# Engineering a minibinder against a bacterial nucleotidyltransferase domain-containing protein

Target sequence: MKSSAELDMVAGLADFLRSDENVIFAILFGSTAKGLSRKGSDLDVAISFREPPEGLEILAYIRSLSERAGRDVHLTILNSASALLRHQVMKYGRPITIKDRREYIGFREKTITDYQEYKYISGMNVYD

Starting binder sequence: GKEEVFQQFMKALKDISARAKKYEGYPSLAEYVKDLLQLLKFQVRLFQRFVEATDDPEELKREASSLQEQAKTILKSIERKAAQ

Backbone model:
């Protein structure tokens, strides 16, 4: 079981993301998602946005997340993530905010299909 | 193999880091530089997970390129602001 402080931090982060109209869903992954987090350890957060941040907006958003979490946050923008990265997020992560379930389910299904195609193309390139 | 791809990835991130540090003395950009350097550290951790997830060097090369491009785009945004 996670500590009470860690549960409060995750709930607060989820509430912040829920209040952000630009967020479609968010997934917590990495060591924190596996329940192995240590005090002061980084958070890995993956987010699907309606309009994903670009350039310096990415850094500004990471700073906002870190302030809310009280620790460093790494942001994965799912909108432009590779098939391998999306697969890793889906395999090892758990959703903490889902504001559109149909978009989330569609994302999971597309990730499965894209990852299979990615593996096929990558294998062909190795032997060309 | 995988080790050559990892070394090339680390070299690229070191180059980005060096370019970003050029702007540490700019008051309006110093925090962006700090944030970018932290993002690079996360990218190394994430890439290490990819190295563990696959044995295919070409798959790793694609992931390395994607991470580098994200970092380069942010660096270019910092550079553009410095020129204003």
């Amino acid at each position: 079981m996670k500590s009470s402080a860690e549960l409060d931090m995750v709930a607060g982060l989820a509430d912040f993301l829920r209040s952000d109209e630009n967020v479609i869903f968010a997934i917590l992954f990495g060591s924190t998602a596996k329940g192995l987090s240590r005090k002061g350890s980084d958070l890995d957060v993956a987010i699907s946005f309606r309009e994903p941040p670009e350039g310096l907006e990415i850094l500004a958003y990471i700073r906002s997340l870190s302030e809310r979490a009280g620790r460093d946050v790494h942001l994965t923008i799912l909108n432009s993530a590779s098939a391998l990265l999306r697969h890793q997020v889906m395999k090892y992560g758990r959703p903490i905010t889902i504001k559109d379930r149909r978009e989330y389910i569609g994302f999971r299904e597309k990730t499965i299909t894209d990852y299979q195609e990615y593996k096929y193309i990558s294998g062909m390139n190795v032997y060309d | 193999g995988k080790e050559e791809v990892f070394q090339q990835f680390m070299k690229a991130l070191k180059d980005i880091s060096a370019r970003a540090k050029k702007y540490e003395g700019y008051p309006s950009l110093a925090e962006y530089v700090k944030d970018l350097l932290q993002l690079l550290k996360f990218q190394v951790r994430l890439f290490q997970r990819f190295v563990e997830a696959t044995d295919d060097p070409e798959e790793l090369k694609r992931e390395a390129s994607s991470l580098q491009e994200q970092a380069k785009t942010i660096l270019k945004s910092i550079e553009r602001k410095a020129a204003q």

All structures and binding effects described here come from computation, not from experiment.

## 1. E31A and A53R

The starting binder is the first template, the design against which a mutant is judged. E31A and A53R alter two of its helix 2 residues, Glu31 and Ala53, which only graze target Arg63 and Gln88, respectively.

The mutant is expected to hurt binding. Ala31 makes no lasting contact, and Arg53 gains nothing at Gln88. Two links also disappear: binder Glu59's salt bridge to target Lys119 and binder Arg62's hydrogen bond to target Ser122. Neither replacement can be singled out.

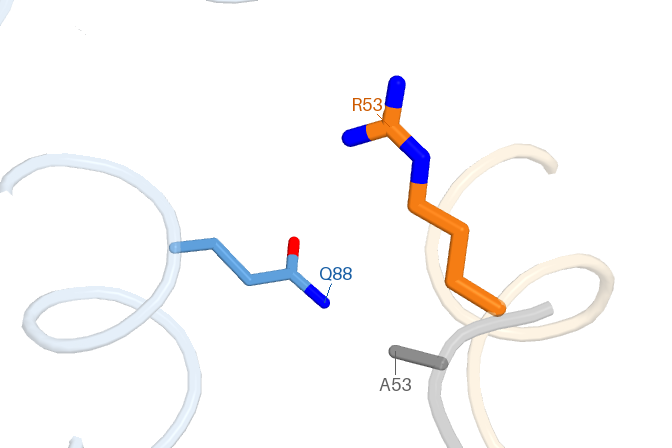
A53R beside target Gln88, with the old side chain gray, the new one orange and target residues blue. Throughout, dashed lines are the polar contacts of just the one model drawn; the discussion ignores those that don't recur across predictions.

## 2. L36A and F42M

Both replacements lie in helix 2. Binder Leu36 brushes target Leu59, while Phe42 rests against target Asp42, Asp72, Val73 and His74.

The pair is expected to hurt badly, and no reliable bound arrangement emerges. Flexible methionine may be a poor substitute for a flat ring, and alanine may weaken the binder's own packing.

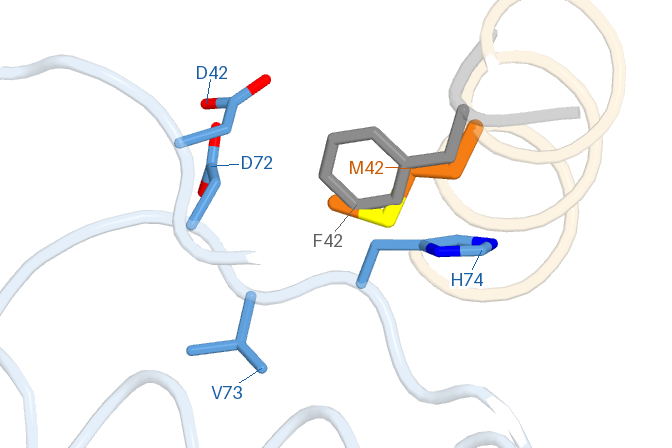
F42M superimposed on the template's binding position, with target Asp42, Asp72, Val73 and His74.

## 3. D35I and S77T

Binder Asp35, in helix 2, touches target Leu59 and forms a salt bridge with Arg63. Ser77, in helix 3, meets target Leu56.

Replacing them is expected to hurt. Ile35 contacts target Leu59, Ile62 and Arg63 but cannot pair with a charge, while Thr77 still meets Leu56. The binder's links to target Lys119 and Ser122 vanish again. The added nonpolar contact may not repay the lost salt bridges.

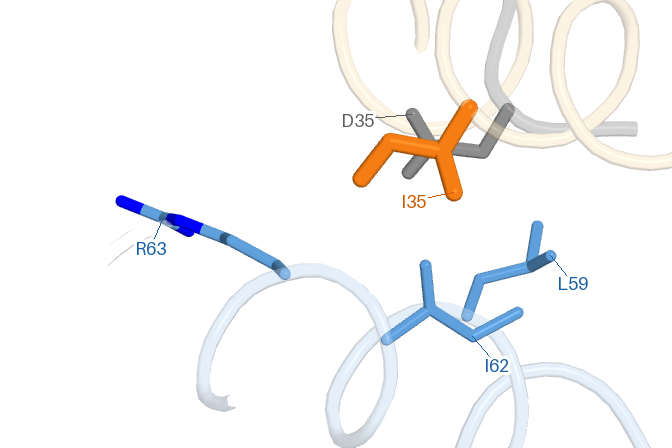
D35I with target Leu59, Ile62 and Arg63.

## 4. Q38R and R49P

In helix 2, binder Gln38 lightly touches target Asp42 and Asp72, and Arg49 forms a salt bridge with target Asp44.

This combination is expected to hurt. Arg38 gains a salt bridge to Asp72, but Pro49 has no stable partner, and binder Phe42 loses target Asp42, Asp72 and Val73. Proline lacks the backbone NH that a helix needs, so distortion of helix 2 is a plausible cause.

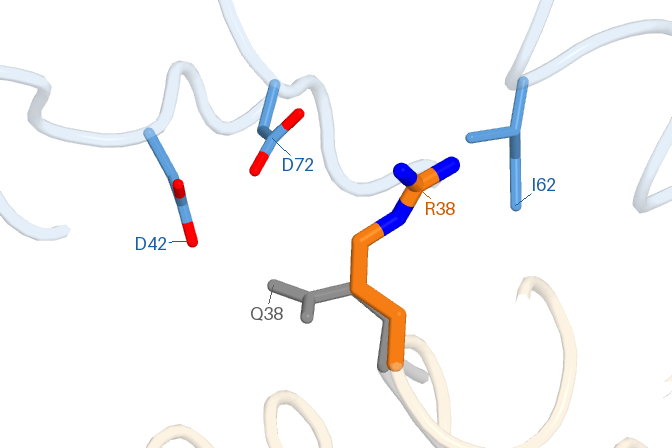
Q38R with target Asp42, Ile62 and Asp72.

## 5. Y32F and L36R

Binder Tyr32 lies against target Leu56 and Leu59. Leu36, one turn along helix 2, only skims Leu59.

A large loss is expected, as the mutant hurts the fit enough to leave its placement uncertain. Phenylalanine merely removes a hydroxyl, whereas arginine brings a charge near a nonpolar patch. Both mutants lacking Leu36 fare poorly, suggesting a structural role, although neither changes it alone.

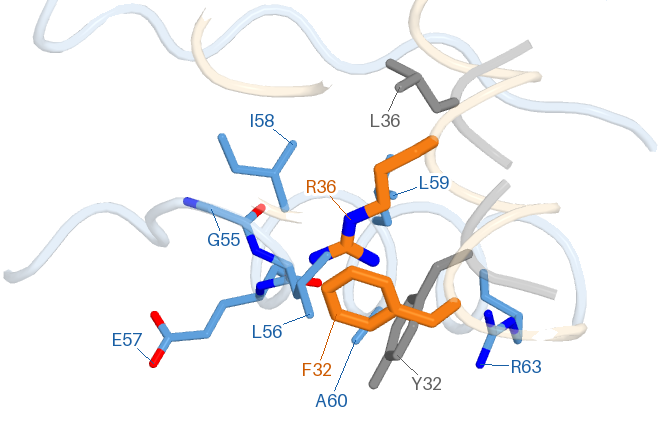
Y32F and L36R overlaid on the template's binding position, with target residues Gly55 through Ala60 and Arg63.

## 6. D56H and E63H

Binder Asp56, in a loop, makes glancing contact with target Ser122 and Val126. Glu63, in helix 3, hydrogen-bonds to target Ser82 and touches Leu84.

Predicted binding is essentially unchanged, so the template stays. His56 has no regular partner, while His63 keeps the Ser82 bond and touches target Leu85. Binder Ser66 gains a hydrogen bond to the backbone of target Ser80, perhaps offsetting lost links to target Lys119 and Ser122.

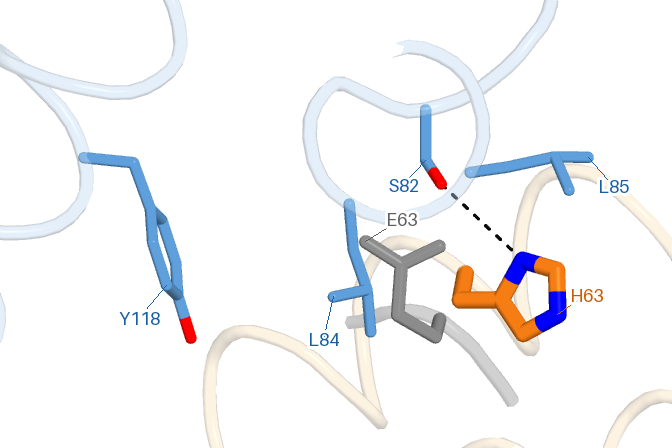
E63H with target Ser82, Leu84, Leu85 and Tyr118.

## 7. Y32L and F50W

These replacements exchange two aromatic residues in helix 2. Binder Tyr32 covers target Leu56 and Leu59, and Phe50 covers target Leu84 and Leu85.

The mutant is expected to hurt severely. Leu32 retains only Leu56, and Trp50 only Leu85. Binder Glu63 also loses target Leu84, and the links to target Lys119 and Ser122 break. Tryptophan may be too bulky here, displacing its neighbors.

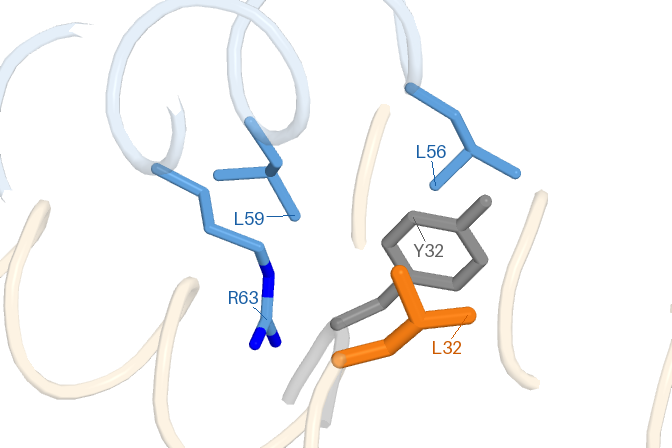
Y32L with target Leu56, Leu59 and Arg63.

## 8. Y32L and S77L

Y32L is now paired with a replacement in helix 3. Binder Tyr32 contacts target Leu56 and Leu59, and Ser77 contacts Leu56 as well.

Together they are expected to help, and this mutant becomes the template. Leu32 touches Leu56, and Leu77 reaches both target Gly55 and Leu56, although binder Ile74 loses target Ile58. Two leucines probably suit this nonpolar surface. Since Y32L is tolerated here, F50W is the likelier culprit in mutant 7.

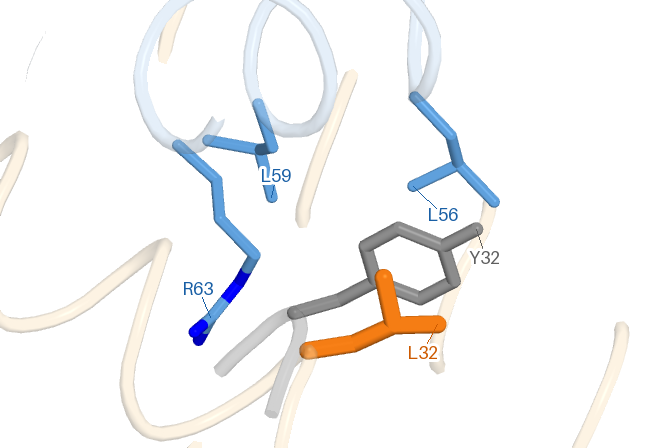
Y32L with target Leu56, Leu59 and Arg63.

## 9. F42L and K81E

Binder Phe42 sits against target Asp42, Asp72, Val73 and His74. Lys81, in helix 3, leans on target Leu56.

The replacements are expected to hurt greatly, leaving no dependable model of the complex. Leucine lacks the ring's broad face, while glutamate reverses the charge at 81 and offers less hydrocarbon to Leu56. Either could be responsible.

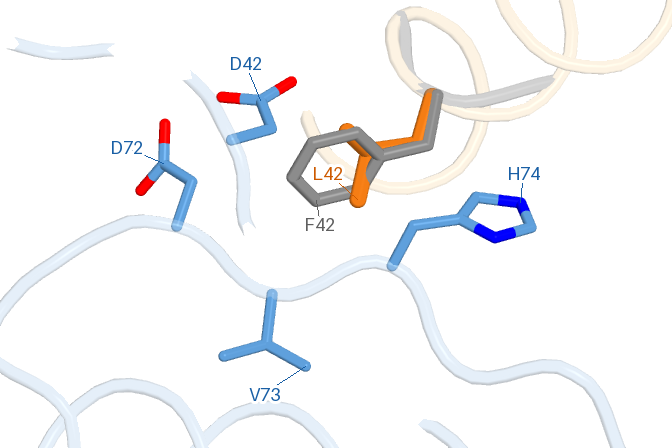
F42L with target Asp42, Asp72, Val73 and His74.

## 10. Q38H and F42V

In the current template, binder Gln38 hydrogen-bonds to target Asp72. One turn away, Phe42 spans target Asp42, Asp72, Val73 and His74.

This pair, too, is expected to hurt substantially. His38 touches Asp72 without the hydrogen bond, Val42 reaches only His74, and binder Leu39 loses target Leu59. Valine seems too short to fill the ring's space.

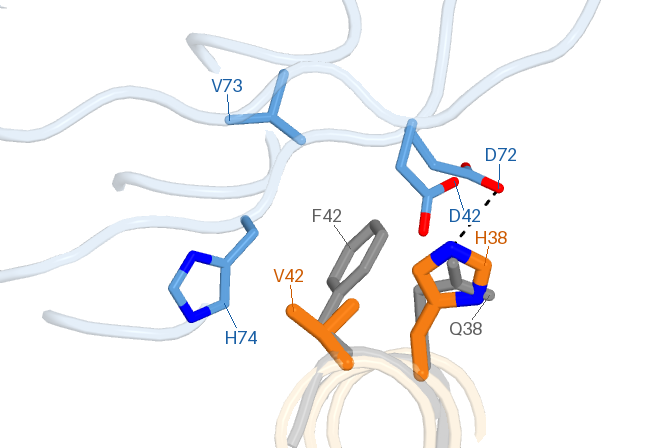
F42V and Q38H with target Asp42, Asp72, Val73 and His74.

## 11. R45K and R49F

Binder Arg45 and Arg49, both in helix 2, form salt bridges with target Asp42 and Asp44, respectively.

Little change in binding is expected, and the template is retained. Lys45 takes over Asp44, Phe49 finds no consistent partner, and binder Ala53 and Thr54 gain contact with target Leu84. One positive charge may suffice here, which supports blaming proline itself, more than the lost salt bridge, in mutant 4.

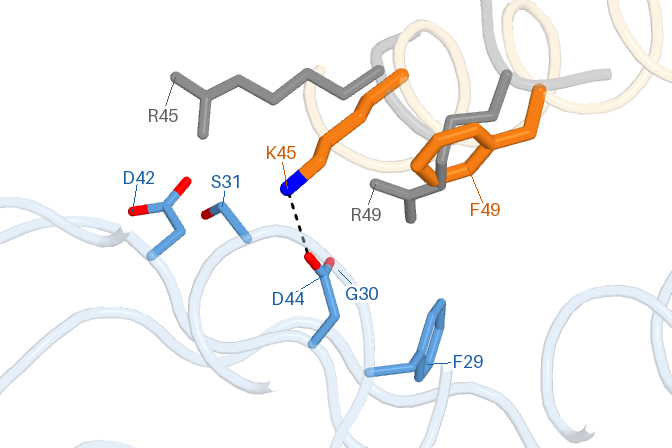
R49F and R45K with target Phe29, Gly30, Ser31, Asp42 and Asp44.

## 12. Q38V and I74E

Binder Gln38 supplies a hydrogen bond to target Asp72, and Ile74, in helix 3, nestles against target Gly55 and Leu59.

The changes are expected to hurt a great deal, and the binder has no well-defined placement. Valine's side chain cannot hydrogen-bond, and glutamate puts a charge against a nonpolar surface. Both are plausibly costly.

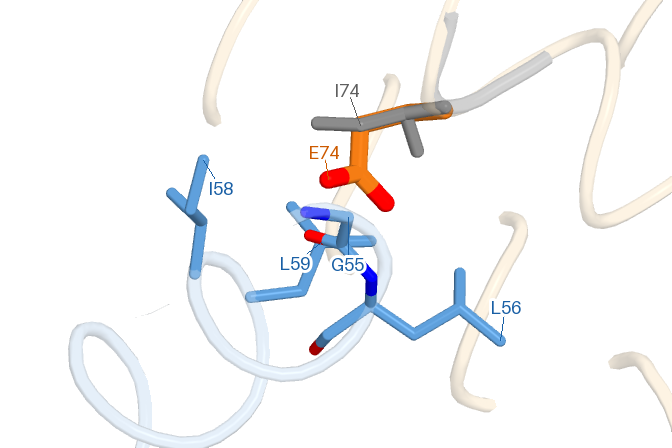
I74E superimposed on the template's binding position, with target Gly55, Leu56, Ile58 and Leu59.

## 13. D35G and F42K

Binder Asp35 touches target Leu59 and pairs with Arg63, while Phe42 contacts target Asp42, Asp72, Val73 and His74.

Binding is expected to be badly hurt, with no convincing complex predicted. Glycine removes a salt bridge and tends to loosen helices. Lysine might seem suited to the nearby aspartates, but every mutant lacking Phe42 fares very poorly. The ring probably matters, though it is never replaced alone.

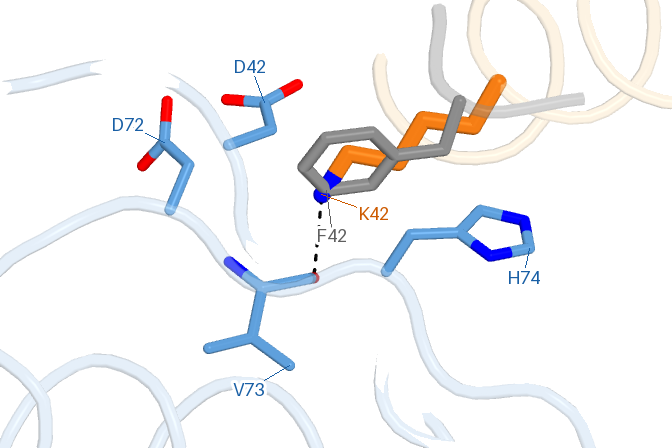
F42K with target Asp42, Asp72, Val73 and His74.

## 14. Q38K and E59Q

Binder Gln38 hydrogen-bonds to target Asp72. Glu59, in helix 3, touches target Leu84 in this template.

The replacements are expected to help, and both enter the template. Lys38 forms a salt bridge with Asp72, and Gln59 lies against target Tyr118. Charge pairing at 38 may contribute, as may removing a charge near Leu84. Arg38 makes the same bridge in mutant 4, where proline may mask any benefit.

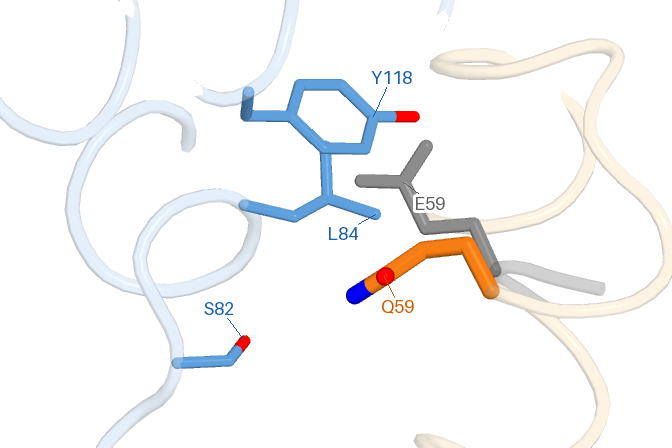
E59Q with target Ser82, Leu84 and Tyr118.

## 15. K21R and F50L

Binder Lys21, in helix 1, has no persistent contact with the target. Phe50 rests on target Leu84 and Leu85.

This mutant is expected to help and becomes the template. Arg21 stays off the interface, Leu50 keeps both leucine contacts, and binder Gln70 gains target Ile58. Considering the tryptophan mutant, a smaller side chain may seat better at 50, although an indirect effect of Arg21 remains possible.

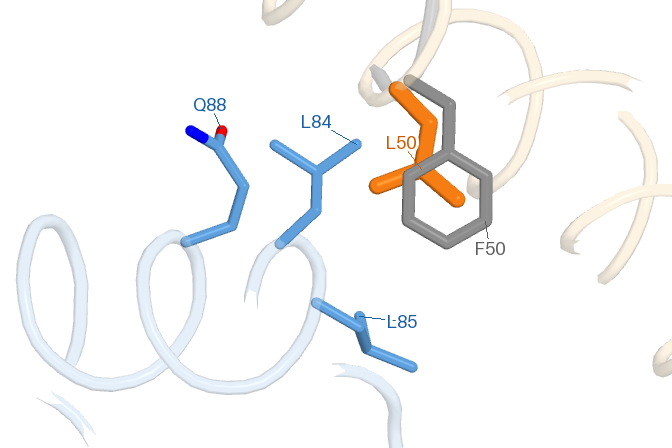
F50L with target Leu84, Leu85 and Gln88.

## 16. E63H and K81R

In helix 3, binder Glu63 hydrogen-bonds to target Ser82, and Lys81 touches target Leu56.

The pair is expected to hurt and is not kept. His63 preserves the bond and adds target Leu85, while Arg81 still meets Leu56. Binder Asp56 replaces Thr54 as the hydrogen-bond partner of target Tyr118, and binder Gln59 gains target Leu84. These contacts do not explain the decline.

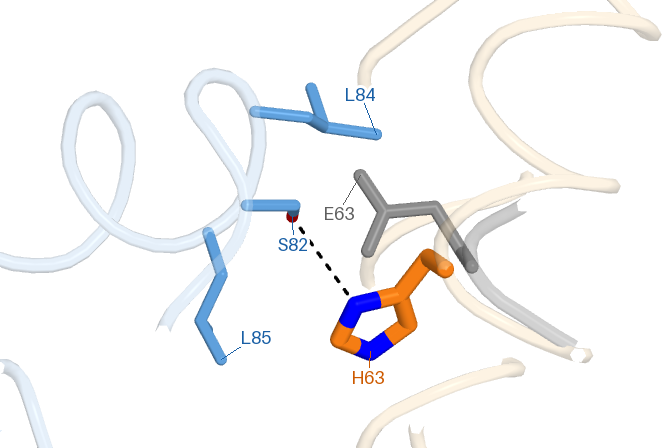
E63H with target Ser82, Leu84 and Leu85.

## What the predictions favor

The best design is mutant 15, which carries K21R, Y32L, Q38K, F50L, E59Q and S77L. Its interface is modelled with confidence, and it is expected to bind far better than the starting design.

Final binder sequence: GKEEVFQQFMKALKDISARARKYEGYPSLAELVKDLLKLLKFQVRLFQRLVEATDDPEQLKREASSLQEQAKTILKLIERKAAQ

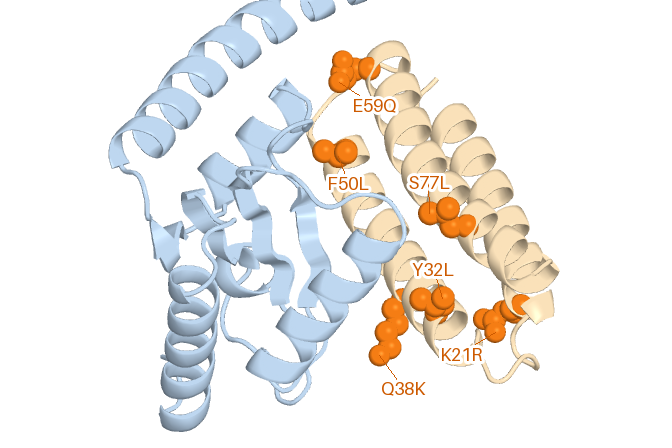
The final complex, with the target pale blue, the binder pale orange and side chains that differ from the start shown as orange spheres.

The predictions favor nonpolar side chains at three sites. Binder Leu32, Leu39, Ile74 and Leu77 cover the target patch of Gly55, Leu56 and Leu59, assisted by Lys81. Binder Phe42 presents a ring to target His74 and Leu75. Binder Leu46 and Leu50 meet target Leu85, with Leu50 also reaching Leu84.

Around these sites, the models favor complementary charges: acidic binder residues at 31 and 35 for target Arg63, and basic ones at 38 for target Asp72 and at 45 for target Asp42 and Asp44. Polar binder residues Thr54, Asp56 and Glu63 hydrogen-bond to target Tyr118, Ser122 and Ser82, respectively, and neutral Gln59 rests against Tyr118.

Because replacements come in pairs, the cautions are inferences. The predictions disfavor losing binder Phe42, Leu36 or Asp35, placing tryptophan at 50 or glutamate at 74 or 81, and putting proline or glycine within helix 2.